Substitutions at the interface between a nanobody and a lipoyl-binding domain-containing protein

The target was a bacterial lipoyl-binding domain-containing protein, or possibly one domain of it: MAQVEGINLPDELYYQPDDHLWVRMDGTRASVGLDDLAQRSAGTVNAVRLKPPGRSIAKGKTFGTMEAGKYVGPFRAPIAGQVIEINAEVMSQPGLLNSDPYGKGWLILIEPENAARDLPDLVHGNATQTWLEKTIADWRKRGLLKG

The starting binder was a nanobody: QVQLQESGGGLVQAGGSLRLSCAASGSISSINRMGWYRQAPGKEREFVAGIASSGYIKYADSVKGRFTISRDNAKNTVYLQMNSLKPEDTAVYYCAVRLLPFGGRVPDTDDAGIYWGQGTQVTVSS

Computed backbone of the complex, before any changes:
């Protein structure tokens, strides 16, 4: 468990380090959600919109959007694959991204096209703590994180 | 809109070295990660190395110990020092940049993606 200033990033997950989306690998499937640092920086999430499931999506392509305060931004696929399921509950209750980012706040379930190709540029394992420390320090300098 | 200009590719013998450069221009204030991918003929593009504005660095396993990534934030330029080159390193190398999702401004979805350079050929002869 990576932890800095009350922000928690489970180190068994993979993290897309630019979009701050976590990936939980589970057999031939993976779930995707917004990490604890990003939800804290964004503040209260007011809306989540997700594209319908069933289509394949390339790495980096938008699968949905989030509104939080005055921010509107895309969710970009951290890995390529077929979107099997989307979380309808977060669309009706966007605040789940704030209150339970690693559980009920999940966004999509994806069947990876090629995990060996797509995971190498994600943050994982023992590197997570160092990445979190450096990212928090950088975000404070850039005015992205209050407190 | 981010424009990327790669340079430094070429032909080198196995065991040799090359240094790639990639300069970013345009709407550069929200650049977070700069890095390199490569694509050999008949293969998929693969990650090589990345360096974030925070200083966080990641390498692909196949290049650890041989390649060194660095960046000059004042010039918005990323470098890839490639030592101990092998024929299997032969590929087109692409510079890539990613923007922060939440700047101090409303994110612009047209500017928030991955931007790619045109690529520079690296050929390692045996």
């Amino acid at each position: 468990m990576a932890q800095v200033e009350g922000i928690n990033l489970p180190d068994e997950l993979y993290y897309q380090p630019d979009d701050h989306l976590w990936v939980r690998m589970d057999g031939t499937r993976a779930s995707v959600g917004l990490d604890d640092l990003a939800q804290r920086s964004a503040g209260t999430v007011n809306a989540v919109r997700l594209k319908p499931p069933g289509r394949s999506i390339a790495k980096g392509k938008t699968f949905g959007t989030m509104e939080a305060g005055k921010y509107v931004g895309p969710f970009r696929a951290p890995i390529a694959g077929q979107v099997i399921e989307i979380n309808a509950e977060v669309m009706s209750q966007p605040g789940l991204l704030n209150s339970d980012p690693y559980g009920k706040g999940w966004l999509i379930l994806i069947e990876p096209e090629n995990a060996a190709r797509d995971l190498p540029d994600l943050v994982h394992g023992n590197a997570t703590q160092t990445w979190l420390e450096k990212t928090i320090a950088d975000w404070r300098k850039r005015g992205l994180l209050k407190g | 809109q981010v424009q990327l200009q790669e340079s430094g590719g070429g032909l080198v013998q196995a065991g040799g070295s090359l240094r790639l450069s990639c300069a970013a221009s345009g709407s550069i204030s929200s650049i977070n990660r700069m890095g390199w991918y490569r694509q050999a003929p008949g293969k998929e593009r693969e990650f090589v190395a990345g360096i974030a504005s925070s200083g966080y660095i990641k390498y692909a396993d196949s290049v650890k110990g041989r390649f060194t990534i660095s960046r000059d934030n004042a010039k918005n330029t990323v470098y890839l020092q490639m030592n101990s080159l092998k024929p299997e390193d032969t590929a087109v190398y692409y510079c890539a940049v990613r923007l922060l999702p939440f700047g101090g401004r409303v994110p612009d979805t047209d500017d928030a993606g991955i931007y790619w350079g045109q690529g520079t050929q690296v050929t390692v002869s045996s």

The site included a target loop bearing Pro17, Asp18 and Asp19, a second loop from Pro120 to Val123, and a helix presenting Trp131, Lys134, Asp138 and Arg142. The nanobody met it with its framework and all three complementarity-determining regions (CDRs). Residues are numbered sequentially along each chain, not by an antibody convention. All structures and binding effects were computed, and none was measured experimentally. Each mutant was compared with the parent sequence, meaning the best design up to that point, and replaced it only by scoring above it.

The first mutant was Ser53Glu + Ser54Asn, in CDR2. Ser53 hydrogen-bonded to target Asp138 and Arg142, while Ser54 lay against Lys134 and Asp138. Predicted affinity fell sharply, and no reliable binding pose emerged. Repulsion between glutamate and Asp138 may have contributed, but the two substitutions were not separated.

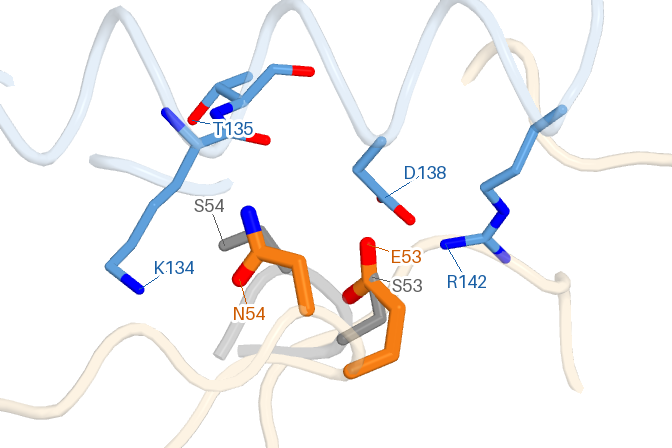
Ser53Glu + Ser54Asn overlaid on the parent pose, with old side chains gray, new ones orange, and target Lys134, Thr135, Asp138 and Arg142 blue. Dashes in these pictures mark polar contacts in a single prediction; the text follows the consensus of the predictions, so the two can differ.

Arg105Leu changed a CDR3 residue that only grazed target Tyr71. The mutant scored below the parent sequence and could not be placed with confidence. So slight a contact did not explain the loss.

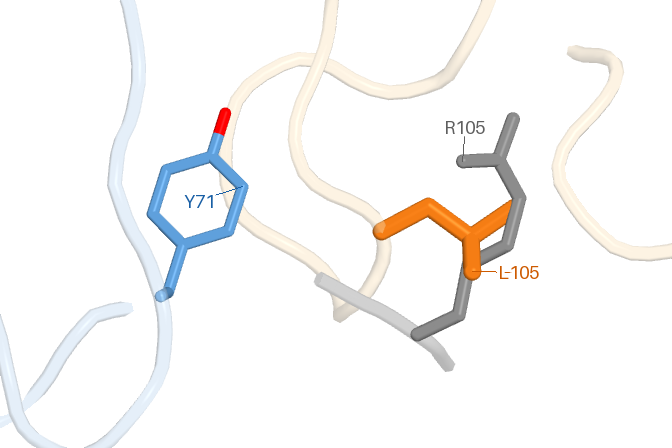
Arg105Leu beside target Tyr71.

Pro107Gly, also in CDR3, replaced a proline in marginal contact with target Val72. Predicted affinity fell, and the pose became uncertain. Proline restricts the backbone whereas glycine frees it, so the loop may have lost some useful rigidity.

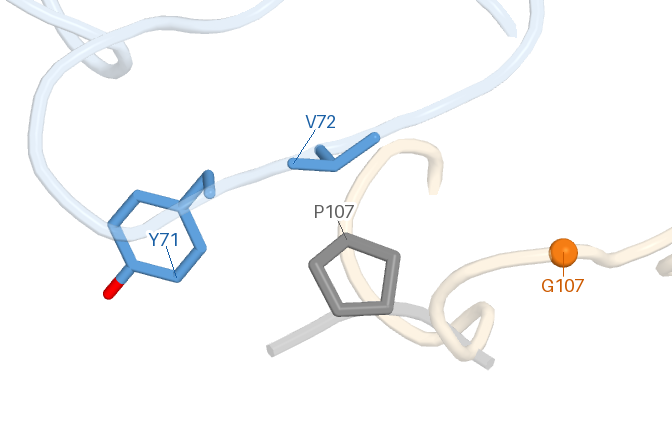
Pro107Gly overlaid on the parent pose near target Tyr71 and Val72.

In Tyr56Glu, the original CDR2 ring rested against target Val123 and Trp131. This mutant scored far below the parent sequence, with no dependable model of the complex. A carboxylate is costly to remove from water and was probably a poor match for this nonpolar patch.

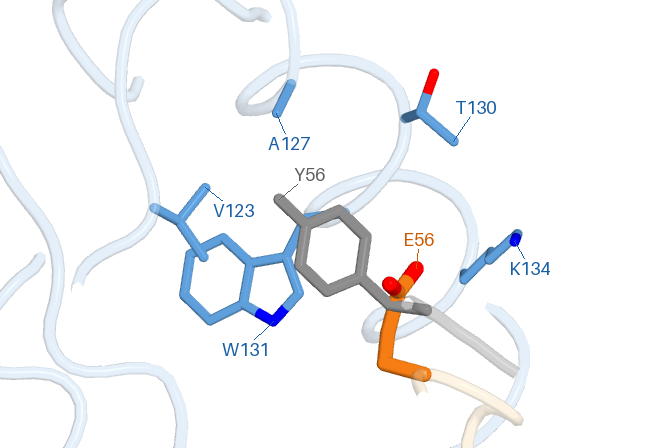
Tyr56Glu with target Val123, Ala127, Trp131 and Lys134.

Phe102Tyr added a hydroxyl to a CDR3 ring that sat among target Ala38, Ala42, Met66 and Tyr71. The fall in predicted affinity was large, and no clear pose remained. These largely hydrophobic surroundings may have offered the hydroxyl neither room nor a hydrogen-bonding partner.

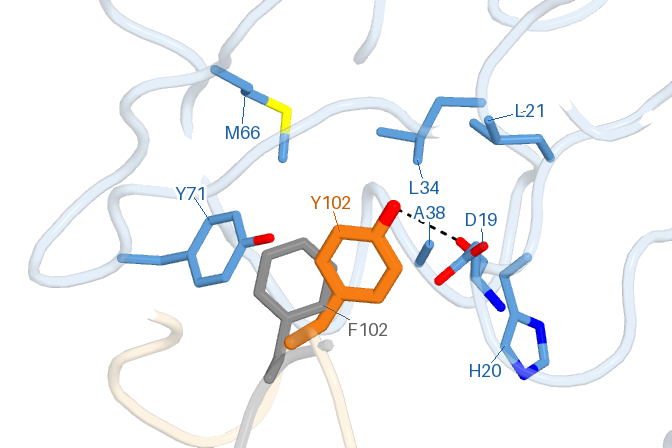
Phe102Tyr among target Asp19, His20, Leu34, Ala38, Met66 and Tyr71.

Arg33His + Ser53Tyr altered two loops. Arg33 of CDR1 touched target Pro17 and formed a salt bridge with Asp18, while Ser53 bonded to the target helix. The pair scored far below the parent sequence and lacked a convincing pose. Histidine, shorter and mostly neutral, probably could not keep the salt bridge, and tyrosine may have crowded the helix. Either could account for the result.

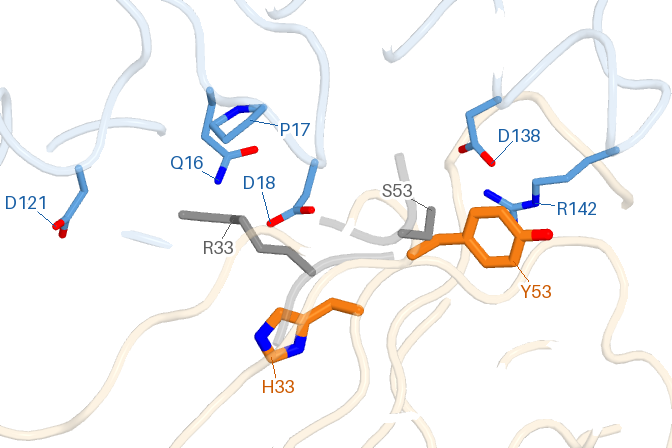
Arg33His + Ser53Tyr with target Pro17, Asp18, Asp138 and Arg142.

Ser53Thr + Gly103Trp changed the same serine, the partner of target Asp138 and Arg142, together with a CDR3 glycine that brushed target Tyr71 and Leu144. Predicted affinity rose, and this mutant became the parent sequence. Thr53 kept both hydrogen bonds, and Trp103 packed against Leu144. Nearby, binder Pro101 gained contact with target Asp19, while binder Leu100 and Phe102 drew away from target Arg142 and Ala42, respectively. Added nonpolar contact alongside a preserved hydroxyl is a plausible explanation, although neither substitution was tested alone.

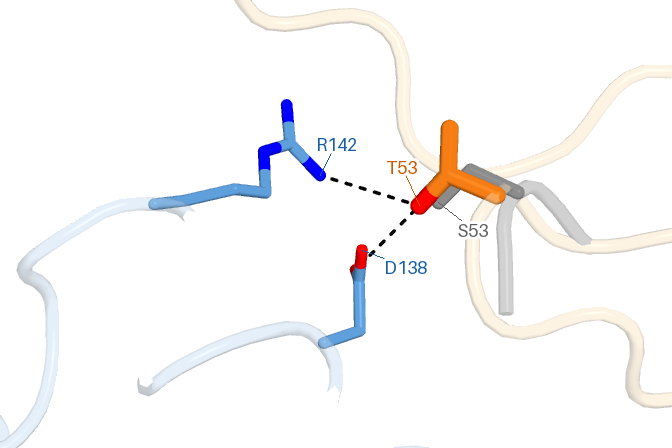
Ser53Thr beside target Asp138 and Arg142.

Next came Asn32Arg + Asp110Tyr. In the new parent sequence, Asn32 of CDR1 hydrogen-bonded to target Asp18 and the backbone of Pro17. Asp110 of CDR3 formed a salt bridge with target Lys51 and touched Lys61. Predicted affinity fell steeply, leaving the binding geometry unresolved. Arginine may have been too long for the bonds made by asparagine, and tyrosine lacked the charge to pair with lysine, but their separate effects were unknown.

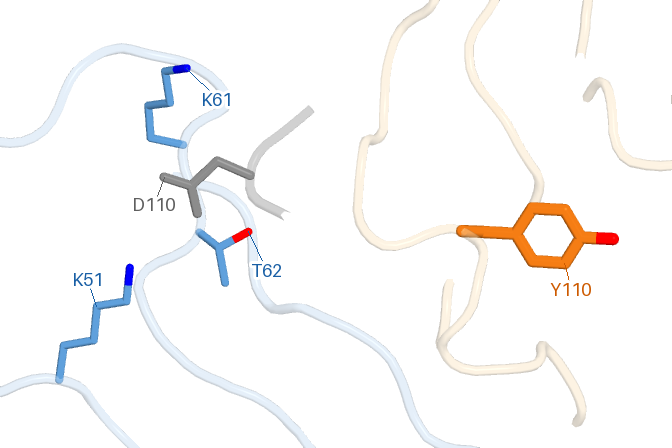
Asp110Tyr overlaid on the parent pose near target Lys51, Lys61 and Thr62.

Thr53Val + Tyr56Arg replaced the threonine bonded to target Asp138 and Arg142 and the ring that now covered target Val123, Ala127 and Trp131. The mutant scored far below the parent sequence and gave no trustworthy pose. Valine resembles threonine in shape but has no hydroxyl, and arginine brings charge to a nonpolar surface, so both may have contributed.

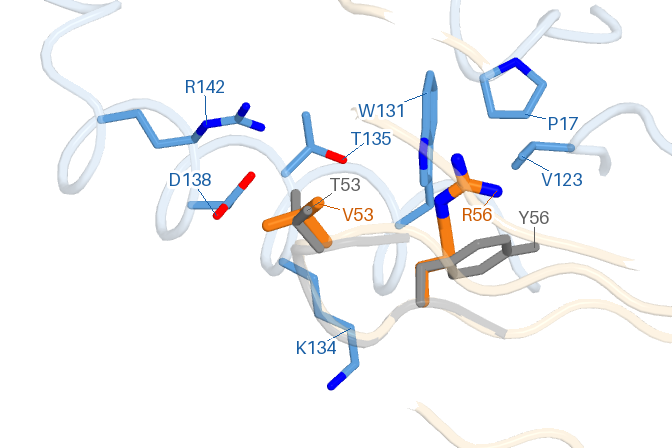
Thr53Val + Tyr56Arg overlaid on the parent pose with target Val123, Trp131, Asp138 and Arg142.

Tyr56Ile exchanged the ring on that same patch for a branched aliphatic side chain. Predicted affinity fell by a wide margin. Ile56 touched target Trp131 and Lys134 but no longer reached Val123 or Ala127. Among other shifts, framework Tyr37 lost its hydrogen bond to target Asp121, which gained a salt bridge with binder Lys58. Hydrophobicity alone seemed insufficient without the length and flat face of the ring.

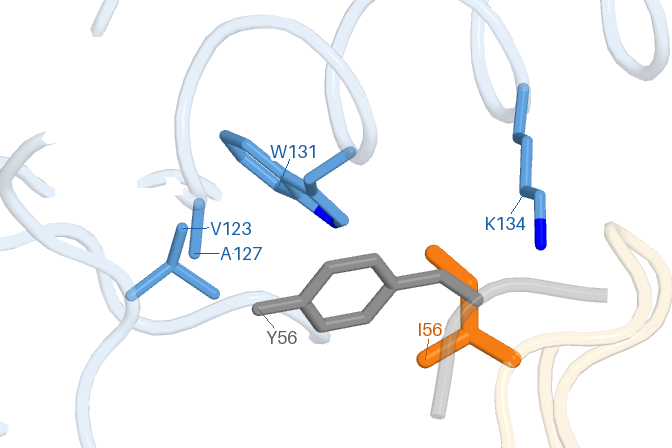
Tyr56Ile with target Val123, Ala127, Trp131 and Lys134.

Ser54Tyr enlarged the small CDR2 residue lying against target Lys134 and Asp138. It scored below the parent sequence. The tyrosine reached target Pro17, Trp131, Lys134 and Thr135 and hydrogen-bonded to Asp18. Other contacts appeared too, but binder Arg33 lost its packing against Pro17, Tyr37 its bond to target Asp121, and Glu44 its packing against target Arg117. The larger residue may have gained local contacts by shifting the nanobody at the expense of the wider interface.

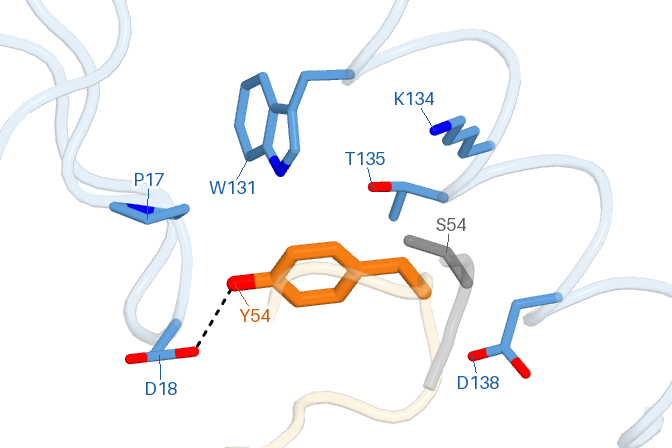
Ser54Tyr among target Pro17, Asp18, Trp131, Lys134, Thr135 and Asp138.

Ser54Asp + Ala112Gly changed that serine on the target helix along with a CDR3 alanine that scarcely met target Arg76. A large fall in predicted affinity followed, and the complex could not be modelled reliably. Aspartate may have been repelled by target Asp138, or glycine may have loosened CDR3.

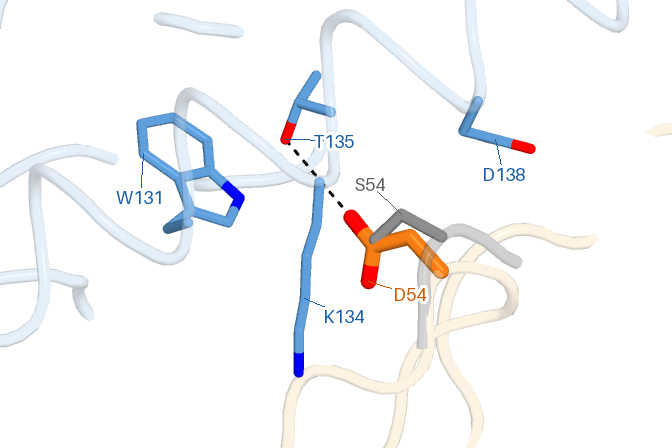
Ser54Asp with target Trp131, Lys134, Thr135 and Asp138.

Gly55Gln added a side chain where CDR2 passed close to target Lys134. The mutant scored far below the parent sequence. Gln55 found no stable partner on the target. In CDR3, Asp108 gained contact with target Thr65, but Pro101, Phe102 and Asp110 lost interactions with target Asp19, Tyr71 and Lys51, respectively. Glycine may have allowed a backbone turn on which the seating of the nanobody depended.

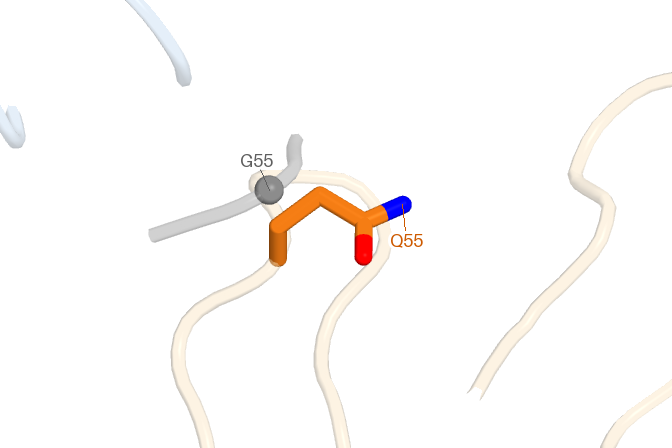
Gly55Gln, with no target residue near enough to be drawn.

Ile31Thr altered a CDR1 residue whose backbone hydrogen-bonded to target Arg142. Predicted affinity fell. The backbone bond survived, although the salt bridge from binder Asp110 to target Lys51 disappeared. The local contacts offered no clear reason for the result.

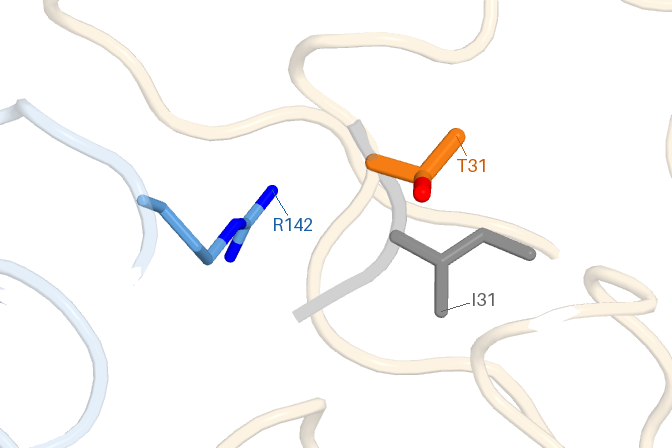
Ile31Thr beside target Arg142.

Pro101Ser replaced a CDR3 proline resting against target Asp18 and Asp19. This mutant scored above the parent sequence and took its place. Ser101 made a backbone-to-backbone hydrogen bond with Asp18 and hydrogen-bonded to Asp19 while still packing against it. Unlike proline, serine has both a backbone NH and a hydroxyl, and these donors probably suited the acidic loop.

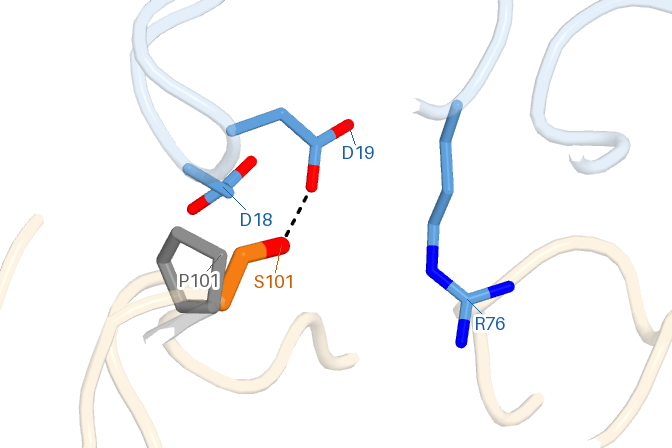
Pro101Ser with target Asp18, Asp19 and Arg76.

Tyr56Ser retained a hydroxyl but removed the ring lying on target Val123, Ala127 and Trp131. Predicted affinity fell sharply, and no secure pose was found. Together with the glutamate and isoleucine mutants, this suggested that the patch favored a large aromatic surface.

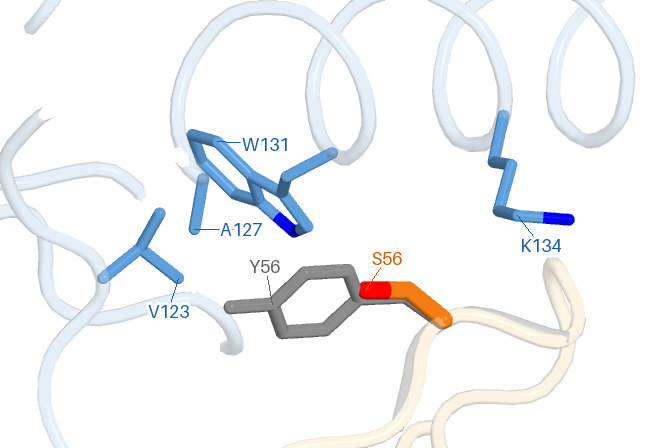
Tyr56Ser overlaid on the parent pose near target Val123, Ala127, Trp131 and Lys134.

The best design carried Ser53Thr + Pro101Ser + Gly103Trp and scored far above the starting nanobody, with an interface predicted at moderate confidence. Its sequence was: QVQLQESGGGLVQAGGSLRLSCAASGSISSINRMGWYRQAPGKEREFVAGIATSGYIKYADSVKGRFTISRDNAKNTVYLQMNSLKPEDTAVYYCAVRLLSFWGRVPDTDDAGIYWGQGTQVTVSS

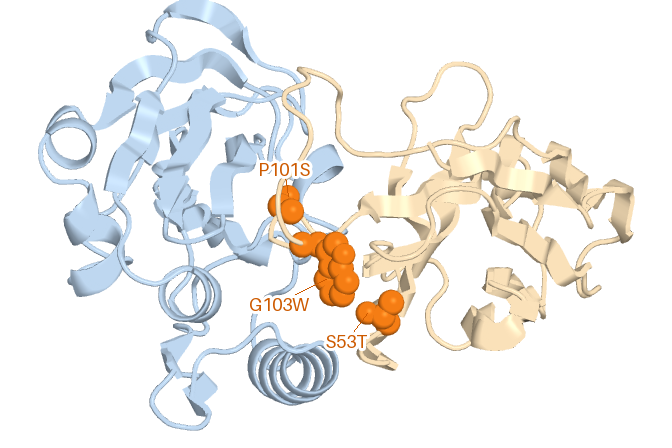
The whole final complex, with the target pale blue, the nanobody pale orange and the substituted side chains shown as orange spheres.

The predictions favored a binder that offered hydrogen-bond donors and positive charge to target Asp18 and Asp19, here through Asn32, Arg33, Arg98 and Ser101. They also favored aromatic side chains on the nonpolar surfaces: Tyr56 on target Val123, Ala127 and Trp131, and Phe102 among target Leu34, Ala38, Met66 and Tyr71. Binder Trp103 covered target Leu144, and binder Thr53 supplied a compact hydroxyl to target Asp138 and Arg142, although their benefit was seen only as a pair. Binder Tyr37, Glu44, Phe47 and Lys58 held the target stretch from Asn114 to Leu122 but, like Arg98, were never varied.

The models disfavored removing the ring at binder position 56, adding a hydroxyl to Phe102, placing tyrosine at position 54 and replacing Gly55 with glutamine. Acidic residues at positions 53 and 54, facing target Asp138, also appeared unfavorable, though only double mutants tested them. Ile31, Arg105 and Pro107 were each preferred to the alternative tried, so a side chain with little target contact was not necessarily free to change.